Scientist: One glutamate catches my eye on this target, a charged residue on a helical face that otherwise offers mostly alanine, leucine, serine, tyrosine and histidine. The target is a DUF7344 domain-containing protein from Halogeometricum, perhaps only one domain of it, and the binder is a nanobody.
Target sequence: MAKIRPRLDLDDVCSALRSERRRRTVRLLANRSGATTRAELARTLAEEDPEGATSEAVELSLYHVHLPKLVDLNAVRHDADAGTVAITETGRRIHQYLDEADRTGCE
Starting nanobody: EVQLVESGGGVVQPGGSLRLSCVASRIDIGKVNVAWYRQTPGNQRDWLATISHRGLTLYADSVKGRFTVSRDNAKNTVYLQMNSLRPEDTALYYCRDDNSGYWGQGTLVTVSS

Backbone model:
Amino acid sequence: MAKIRPRLDLDDVCSALRSERRRRTVRLLANRSGATTRAELARTLAEEDPEGATSEAVELSLYHVHLPKLVDLNAVRHDADAGTVAITETGRRIHQYLDEADRTGCE
Amino acid sequence: EVQLVESGGGVVQPGGSLRLSCVASRIDIGKVNVAWYRQTPGNQRDWLATISHRGLTLYADSVKGRFTVSRDNAKNTVYLQMNSLRPEDTALYYCRDDNSGYWGQGTLVTVSS
């Protein structure tokens, strides 16, 4: 059963991007030319985390909470076994939308 | 082969408590991340809680404050303490070694009046 509808559901995008961590994840991945590891992504997110979370705690939340939600949007590819993450073409479109969402708000 | 065996499921009234156990063999649960999931018929398995090899815990919002994951390395066992159970907690509960991807066979929890 193949879906060939590449359109973004705005409500799904806004819901998934209510999390600052997910927004920062999309921005970080969009600024890269290739895949990164989940561990490296977690380390970078932890450095600027306002709550002071450790990179270990951030990586657990990426694995169980944030990356699954971004995969559901088709915004990232996550190979859980290899521990690699890459932005998709859809994710780059969502990144562009983030600037508009900041100006207009997703509620 | 890695083997995980869940136990402790049963029938309980709303508001009740249960403690699930996940006994592992052929792995050291102190060196892997172990997570609890649950599944209702016709749905995907939902993640509930994880204890990392370093002892960090993380919970899904739906169970935070009611469920507690812990472990006993000497018994090679991970526990899920479930308090304030609700009918919507009725499910088949699994533990998983998130490093190797092996699942237990599950233990049934039924919360009913």
Numbering simply runs along each chain. The glutamate is target Glu56. What does the starting design do with it?

Colleague: In CDR2, binder Arg54 and Leu56 both lie against target Glu56, and Leu56 also reaches target Ala57. Nearby, binder Leu58 covers target Leu60 and Ser61. Binder Trp47 and Thr50 hydrogen-bond to target His64, as does Asp98 in CDR3, while Arg96 bonds to target Tyr63. All of this, structures and binding verdicts alike, is the output of a structure prediction model, not a measurement, so real binding is unknown.

Scientist: Take a mutant with three mutations: Asn33 to His in CDR1, Arg54 to Ser and Leu56 to Tyr. Asn33 only grazes target Leu60; Arg54 and Leu56 make the contacts you describe.

Colleague: It scores above the starting design and becomes the incumbent, carrying all three mutations. His33 now packs against target Leu60, Ser54 hydrogen-bonds to target Glu56, and Tyr56 covers target Ala57 and Leu60. Binder His53 also gains a bond to Glu56, while Thr50 keeps its bond to His64 but loses some packing there. Tyr56's larger, aromatic side chain probably suits the apolar patch, though the mutations can't be credited separately.

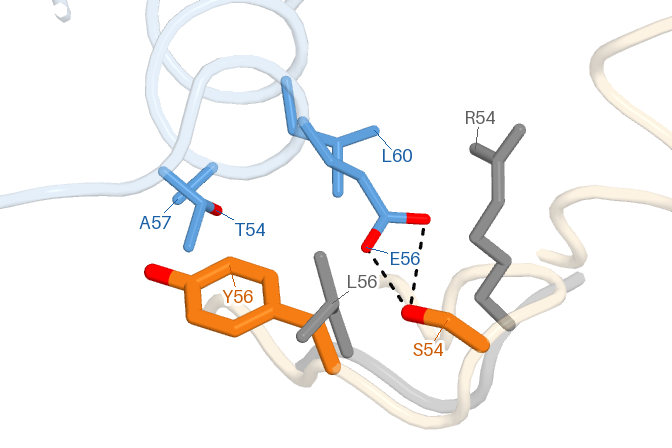
Leu56 to Tyr and Arg54 to Ser, with old side chains gray, new ones orange, and target residues including Glu56, Ala57 and Leu60 blue. Throughout, dashed lines are the polar contacts of just the one model drawn; the description keeps to bonds found in a majority of the models.

Scientist: From that incumbent, change Thr50 to Gln, His53 to Ala and Tyr56 to Arg. These give up, in order, a hydrogen bond to target His64, one to target Glu56, and packing on target Ala57 and Leu60.

Colleague: That is a large predicted loss, and the incumbent stays. The model finds no dependable placement for the mutant, so there are no new contacts to read. One likely factor is Arg56, which brings a charge to where Tyr56 lay against apolar residues.

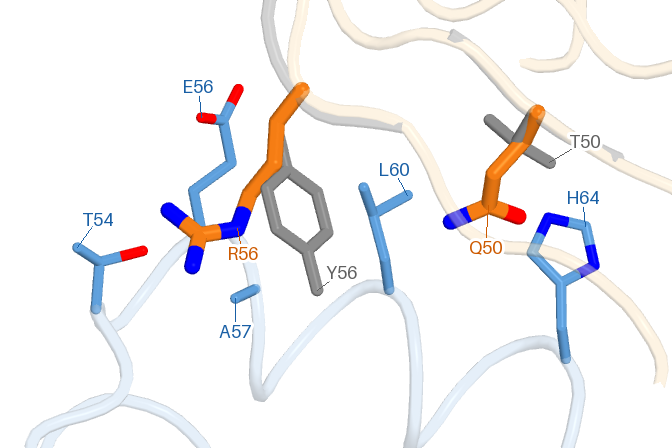
Tyr56 to Arg and Thr50 to Gln, laid onto the incumbent's pose, near target Glu56, Ala57, Leu60 and His64.

Scientist: What about Ser52 to Tyr with Tyr56 to Pro? Ser52 hydrogen-bonds to target Glu56, and Tyr56 is the residue covering target Ala57 and Leu60.

Colleague: The mutant scores far below the incumbent, which is kept. Again no trustworthy pose emerges. Proline has no aromatic ring to replace tyrosine's, which may matter, but the bulky Tyr52 arrives at the same time and could be just as much to blame.

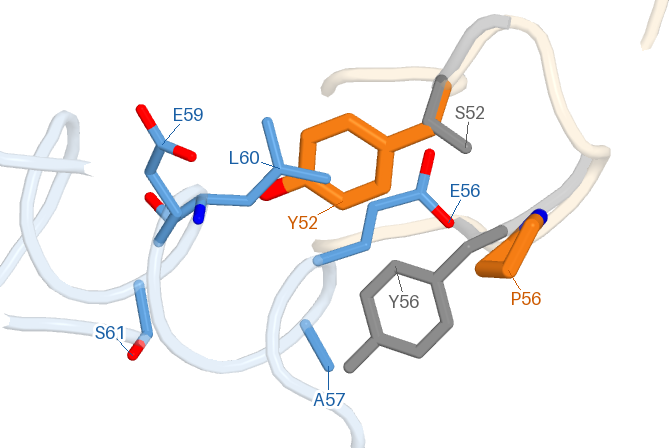
Ser52 to Tyr and Tyr56 to Pro, laid onto the incumbent's pose, near target Glu56, Ala57 and Leu60.

Scientist: Now Ala35 to Phe, His53 to Val and Ser54 to Ile. Ala35 just brushes target His64, whereas His53 and Ser54 each hydrogen-bond to target Glu56.

Colleague: A much poorer predicted binder, so nothing carries forward. The model can't place it with confidence. Valine and isoleucine side chains can't hydrogen-bond, so two partners for Glu56 probably disappear together; what Phe35 contributes remains unclear.

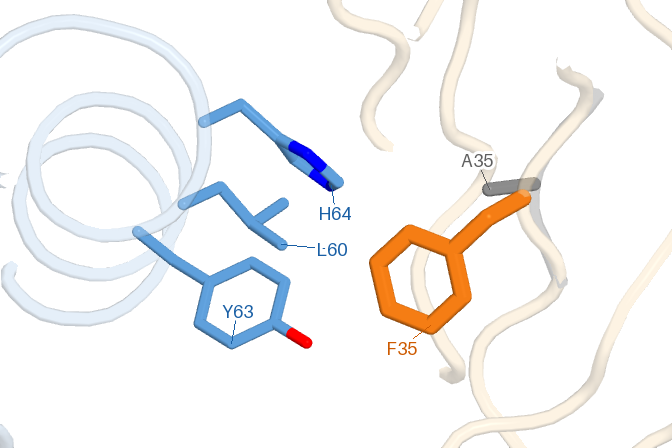
Ala35 to Phe, laid onto the incumbent's pose, near target Leu60, Tyr63 and His64.

Scientist: Next, Thr50 to Leu, Ser54 to Asp and Leu58 to Ile. Thr50 bonds to target His64, Ser54 to target Glu56, and Leu58 packs on target Leu60 and Ser61.

Colleague: The predicted loss is large, and the incumbent survives. No reliable interface is modelled. Asp54 would set a negative charge beside the negative Glu56, a plausible source of repulsion, but the three mutations can't be told apart here.

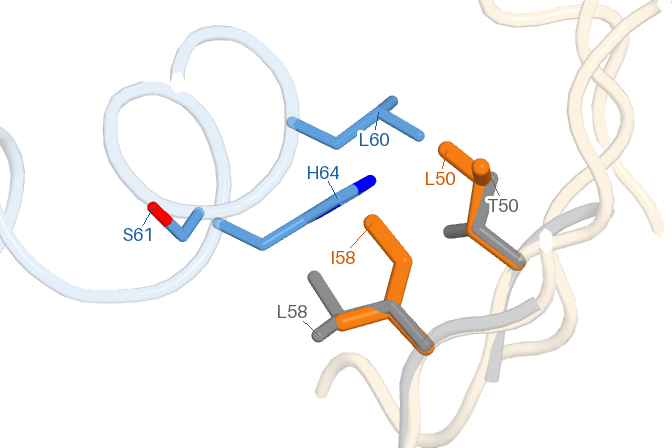
Leu58 to Ile and Thr50 to Leu, laid onto the incumbent's pose, near target Leu60, Ser61 and His64.

Scientist: A gentler-looking pair: Ser52 to Thr and Arg96 to Lys. Ser52 hydrogen-bonds to target Glu56, and Arg96 to target Tyr63.

Colleague: Even so, it scores far below the incumbent, which remains in place. The mutant has no confidently predicted pose. Threonine keeps a hydroxyl and lysine keeps the positive charge, so simple chemistry doesn't explain the size of the drop.

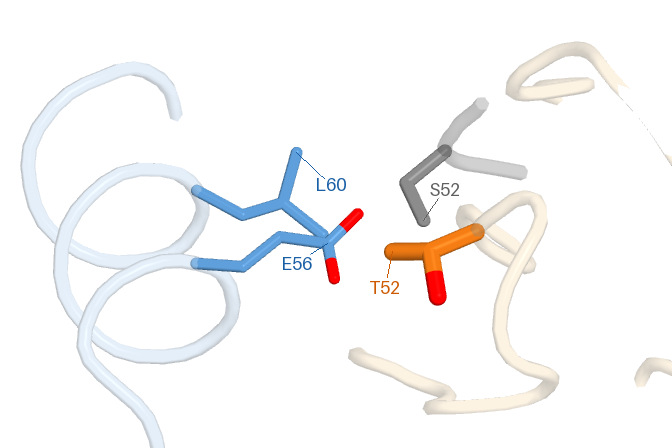
Ser52 to Thr, with target Glu56 and Leu60.

Scientist: Consider Ser54 to Arg, which restores the starting residue, together with Leu58 to Pro. The incumbent's Ser54 bonds to target Glu56; its Leu58 packs on target Leu60 and Ser61.

Colleague: Far poorer as a predicted binder, and both mutations are dropped. The model again offers no firm placement. Arg54's charge is opposite to Glu56's, so charge alone doesn't account for this. Proline restricts the backbone and may disturb CDR2, but that is an inference.

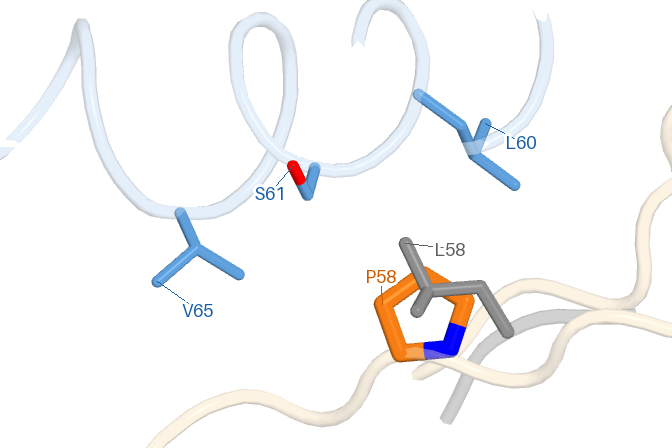
Leu58 to Pro, with target Leu60, Ser61 and Val65.

Scientist: Then Ser52 to Gly with His53 to Ser. Both old residues hydrogen-bond to target Glu56.

Colleague: This one is a predicted gain, and the mutant becomes the incumbent with Gly52 and Ser53 added. Gly52 merely skims target Glu56 and Leu60, but Ser53 bonds to Glu56 through both its side chain and its backbone. Ser54 adds a backbone bond to the same glutamate, and His33 now packs against it too. Perhaps the smaller residues let the loop sit better around Glu56; the pair can't be split.

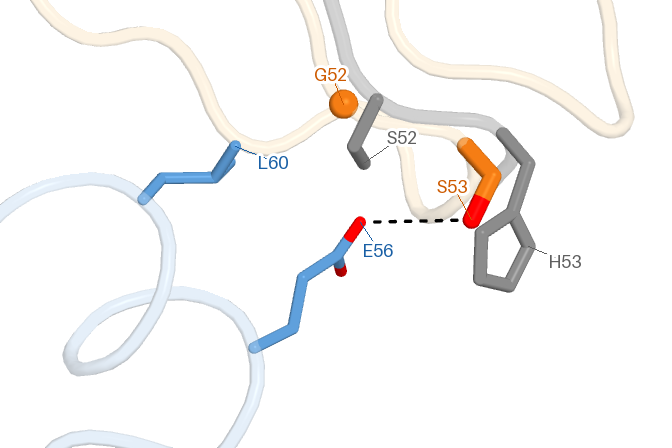
Ser52 to Gly and His53 to Ser, with target Glu56 and Leu60.

Scientist: On this new incumbent, try Ser54 to Asp, Tyr56 to Ala and Leu58 to Phe. Ser54 bonds to target Glu56 by side chain and backbone, Tyr56 covers target Ala57 and Leu60, and Leu58 packs on target Leu60 and Ser61.

Colleague: It falls far below the incumbent, which stands. There is no pose worth interpreting. Alanine is much smaller than tyrosine and likely leaves the apolar patch poorly covered, though Asp54 and Phe58 may share the blame.

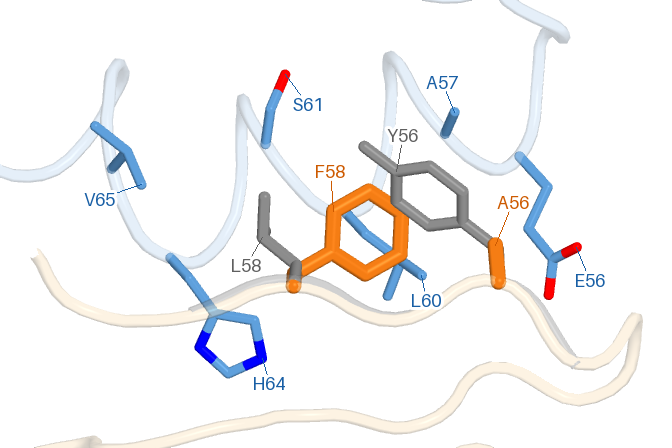
Leu58 to Phe and Tyr56 to Ala, laid onto the incumbent's pose, near target Glu56, Ala57, Leu60 and Ser61.

Scientist: What if Tyr56 is left alone, with Ser54 to Gly and Leu58 to Phe? The old contacts are the same: Ser54 on target Glu56, Leu58 on target Leu60 and Ser61.

Colleague: Another large predicted loss; the incumbent is unchanged. Its placement is not modelled with confidence either. Glycine has no side chain to bond to Glu56, which probably costs something. Phe58 is present in both of these mutants, but never by itself.

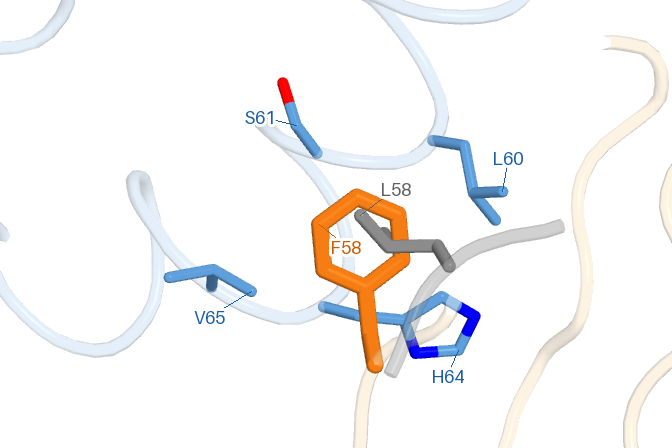
Leu58 to Phe, with target Leu60, Ser61, His64 and Val65.

Scientist: Now Ser54 to Asp and Asp98 to Asn. Ser54 is the double partner of target Glu56, and Asp98 hydrogen-bonds to target His64.

Colleague: The mutant scores far lower, so neither mutation is kept. The model reaches no clear answer on how it would sit. Asp54 again puts like charge near Glu56, a reasonable suspect, while the effect of Asn98 can't be isolated.

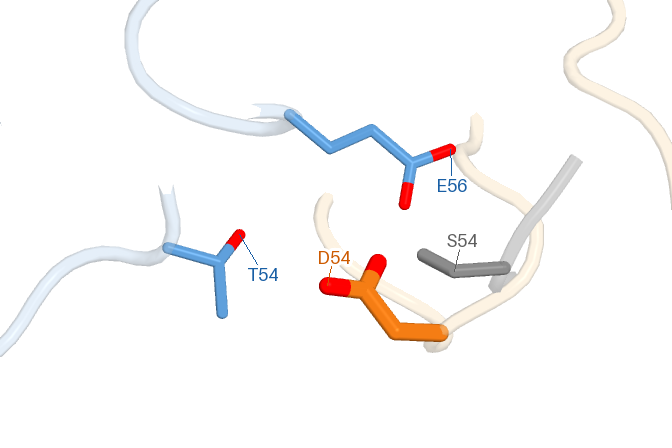
Ser54 to Asp, with target Thr54 and Glu56.

Scientist: Three at once: Ser53 to Arg, Ser54 to Leu and Asp98 to Glu. Both serines bond to target Glu56 through side chain and backbone, and Asp98 bonds to target His64.

Colleague: A poorer predicted binder, by a plain rather than a large margin, and the incumbent holds. Here the contacts can be read. Arg53 hardly meets Glu56, Leu54 keeps a backbone bond to it and packs there, and Glu98 only grazes target Tyr63 and His64. Thr50 gains packing on His64. The lost side-chain hydrogen bonds probably outweigh that.

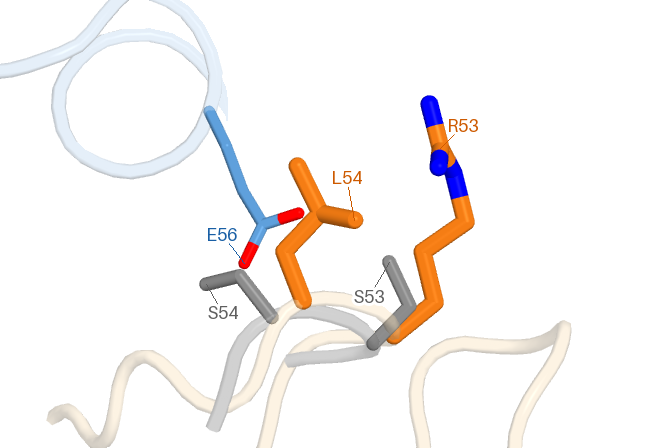
Ser54 to Leu and Ser53 to Arg, with target Glu56.

Scientist: Then Thr50 to Leu, Ser53 to Asn and Leu58 to Tyr. Thr50 packs on target Leu60 and bonds to target His64, Ser53 holds target Glu56, and Leu58 covers target Leu60 and Ser61.

Colleague: Far below the incumbent, which is retained. No confident arrangement comes out. Leucine can't replace threonine's hydrogen bond to His64, a likely cost, but Asn53 and Tyr58 are changing too.

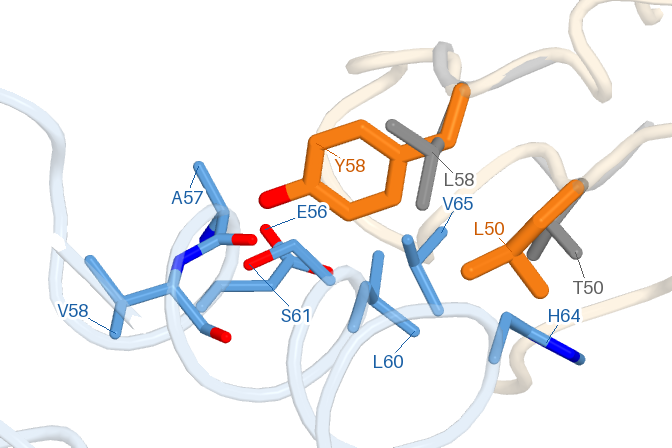
Leu58 to Tyr and Thr50 to Leu, laid onto the incumbent's pose, near target residues including Leu60, Ser61 and His64.

Scientist: Suppose Gly52 goes back to Ser while Tyr56 becomes Ile. Gly52 barely meets target Glu56 and Leu60; Tyr56 packs on target Ala57 and Leu60.

Colleague: The predicted loss is large, and the incumbent stays. Ser52 does bond to Glu56, but Ser53 loses its backbone bond there. Ile56 touches Glu56 and Leu60 and no longer covers Ala57. Losing the aromatic ring may hurt, yet these modest shifts don't fully explain so steep a fall.

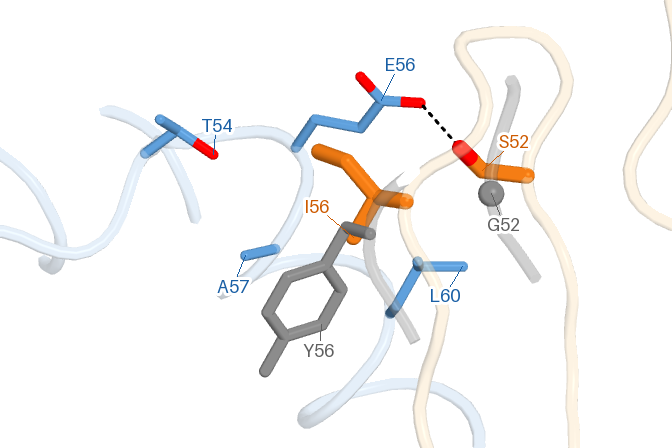
Tyr56 to Ile and Gly52 to Ser, with target Glu56, Ala57 and Leu60.

Scientist: And Leu58 to Ile with Asp98 to Leu? Leu58 packs on target Leu60 and Ser61, while Asp98 hydrogen-bonds to target His64.

Colleague: This mutant scores above the incumbent and replaces it, so Ile58 and Leu98 carry forward. Ile58 keeps the same two neighbors. Leu98 gives up the bond to His64 and packs on target Tyr63 instead, and Ser53 loses its backbone bond to Glu56 but keeps the side-chain one. An apolar residue against Tyr63's aromatic ring is a sensible match, though the two mutations arrive together.

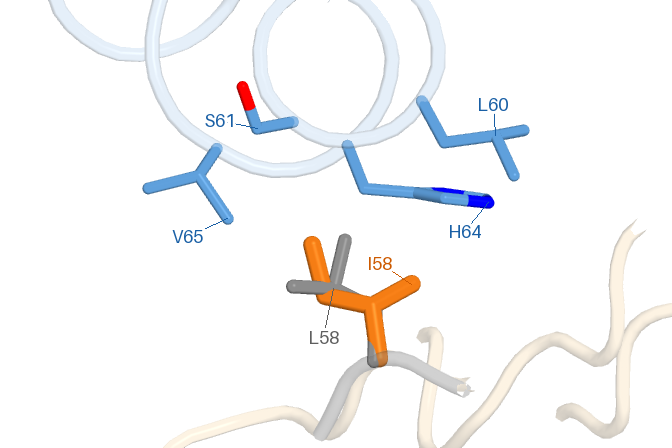
Leu58 to Ile, with target Leu60, Ser61, His64 and Val65.

Scientist: With that as the incumbent, change His33 back to Asn and Tyr56 to Ile. His33 packs on target Glu56 and Leu60, Tyr56 on target Ala57 and Leu60.

Colleague: It is a predicted loss of ordinary size, and the incumbent remains. Asn33 still touches Leu60 but not Glu56; Ile56 meets Glu56 and Ala57 but not Leu60. Ser53 swaps its side-chain bond to Glu56 for a backbone one, and Ile58 loses Ser61. Replacing two ring-bearing side chains with smaller ones probably thins the cover over Leu60.

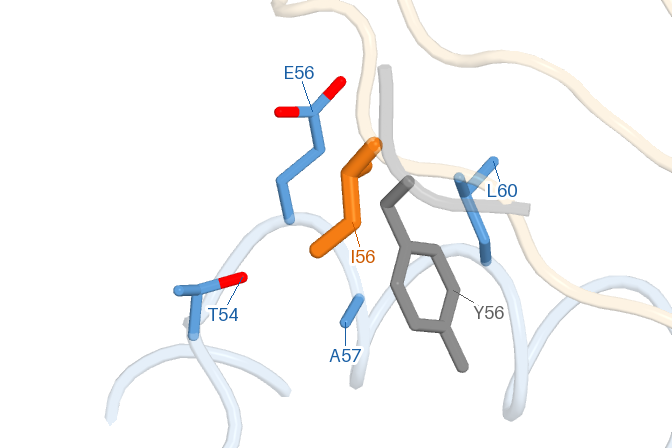
Tyr56 to Ile, with target Glu56, Ala57 and Leu60.

Scientist: How about Thr50 to Leu with Gly55 to Asn? Thr50 packs on target Leu60 and bonds to target His64; Gly55 scarcely touches target Glu56.

Colleague: Much poorer again, and the incumbent is kept. The model gives no settled pose. Leu50 can't hydrogen-bond to His64, which fits the earlier losses with this mutation, but Asn55 is an untested partner.

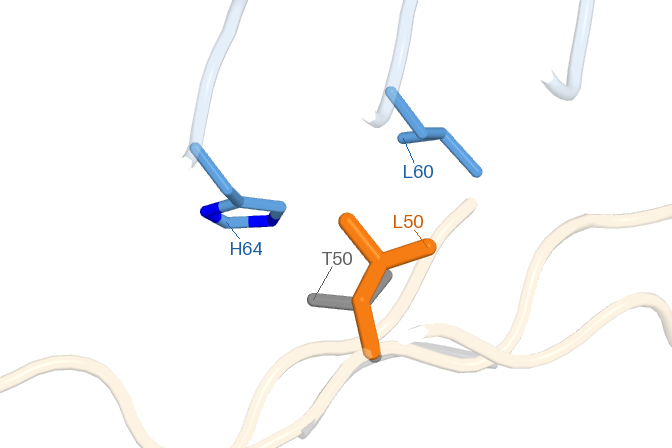
Thr50 to Leu, laid onto the incumbent's pose, near target Leu60 and His64.

Scientist: So which design stands at the end, and what does it teach?

Colleague: The mutant that brought in Ile58 and Leu98 is the overall best, scoring far above the starting design, with a confidently predicted interface.
Final nanobody: EVQLVESGGGVVQPGGSLRLSCVASRIDIGKVHVAWYRQTPGNQRDWLATIGSSGYTIYADSVKGRFTVSRDNAKNTVYLQMNSLRPEDTALYYCRDLNSGYWGQGTLVTVSS

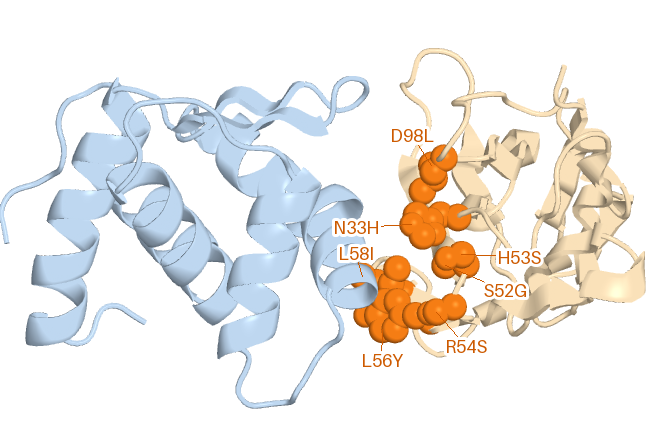
The whole final complex, target pale blue and binder pale orange, with side chains that differ from the start as orange spheres.

Scientist: Put that as advice for this target.

Colleague: The predictions favor small, hydrogen-bonding residues facing target Glu56: serine at binder positions 53 and 54, with glycine at 52. At 54, Asp, Gly, Arg, Ile and Leu all appear only in mutants that fall below their incumbents. Asp is the easiest to distrust, given the like charge, though it never appears alone.

Over target Ala57 and Leu60, they favor an aromatic Tyr56; Arg, Pro, Ala and Ile there all accompany losses. His33 supports it from CDR1. Position 58 wants a branched apolar side chain, Leu or Ile, against Leu60 and Ser61, while Phe, Tyr and Pro come with large losses.

Toward target His64, keep Thr50 and Trp47: every mutant with Leu or Gln at 50 does far worse, always with other changes present. Near target Tyr63, keep Arg96 for its hydrogen bond and prefer Leu98 for packing; Asn and Glu at 98 appear only in losing combinations. Since nearly every lesson rests on combined mutations, single changes would be the best next check, and only experiment can show whether any of it binds.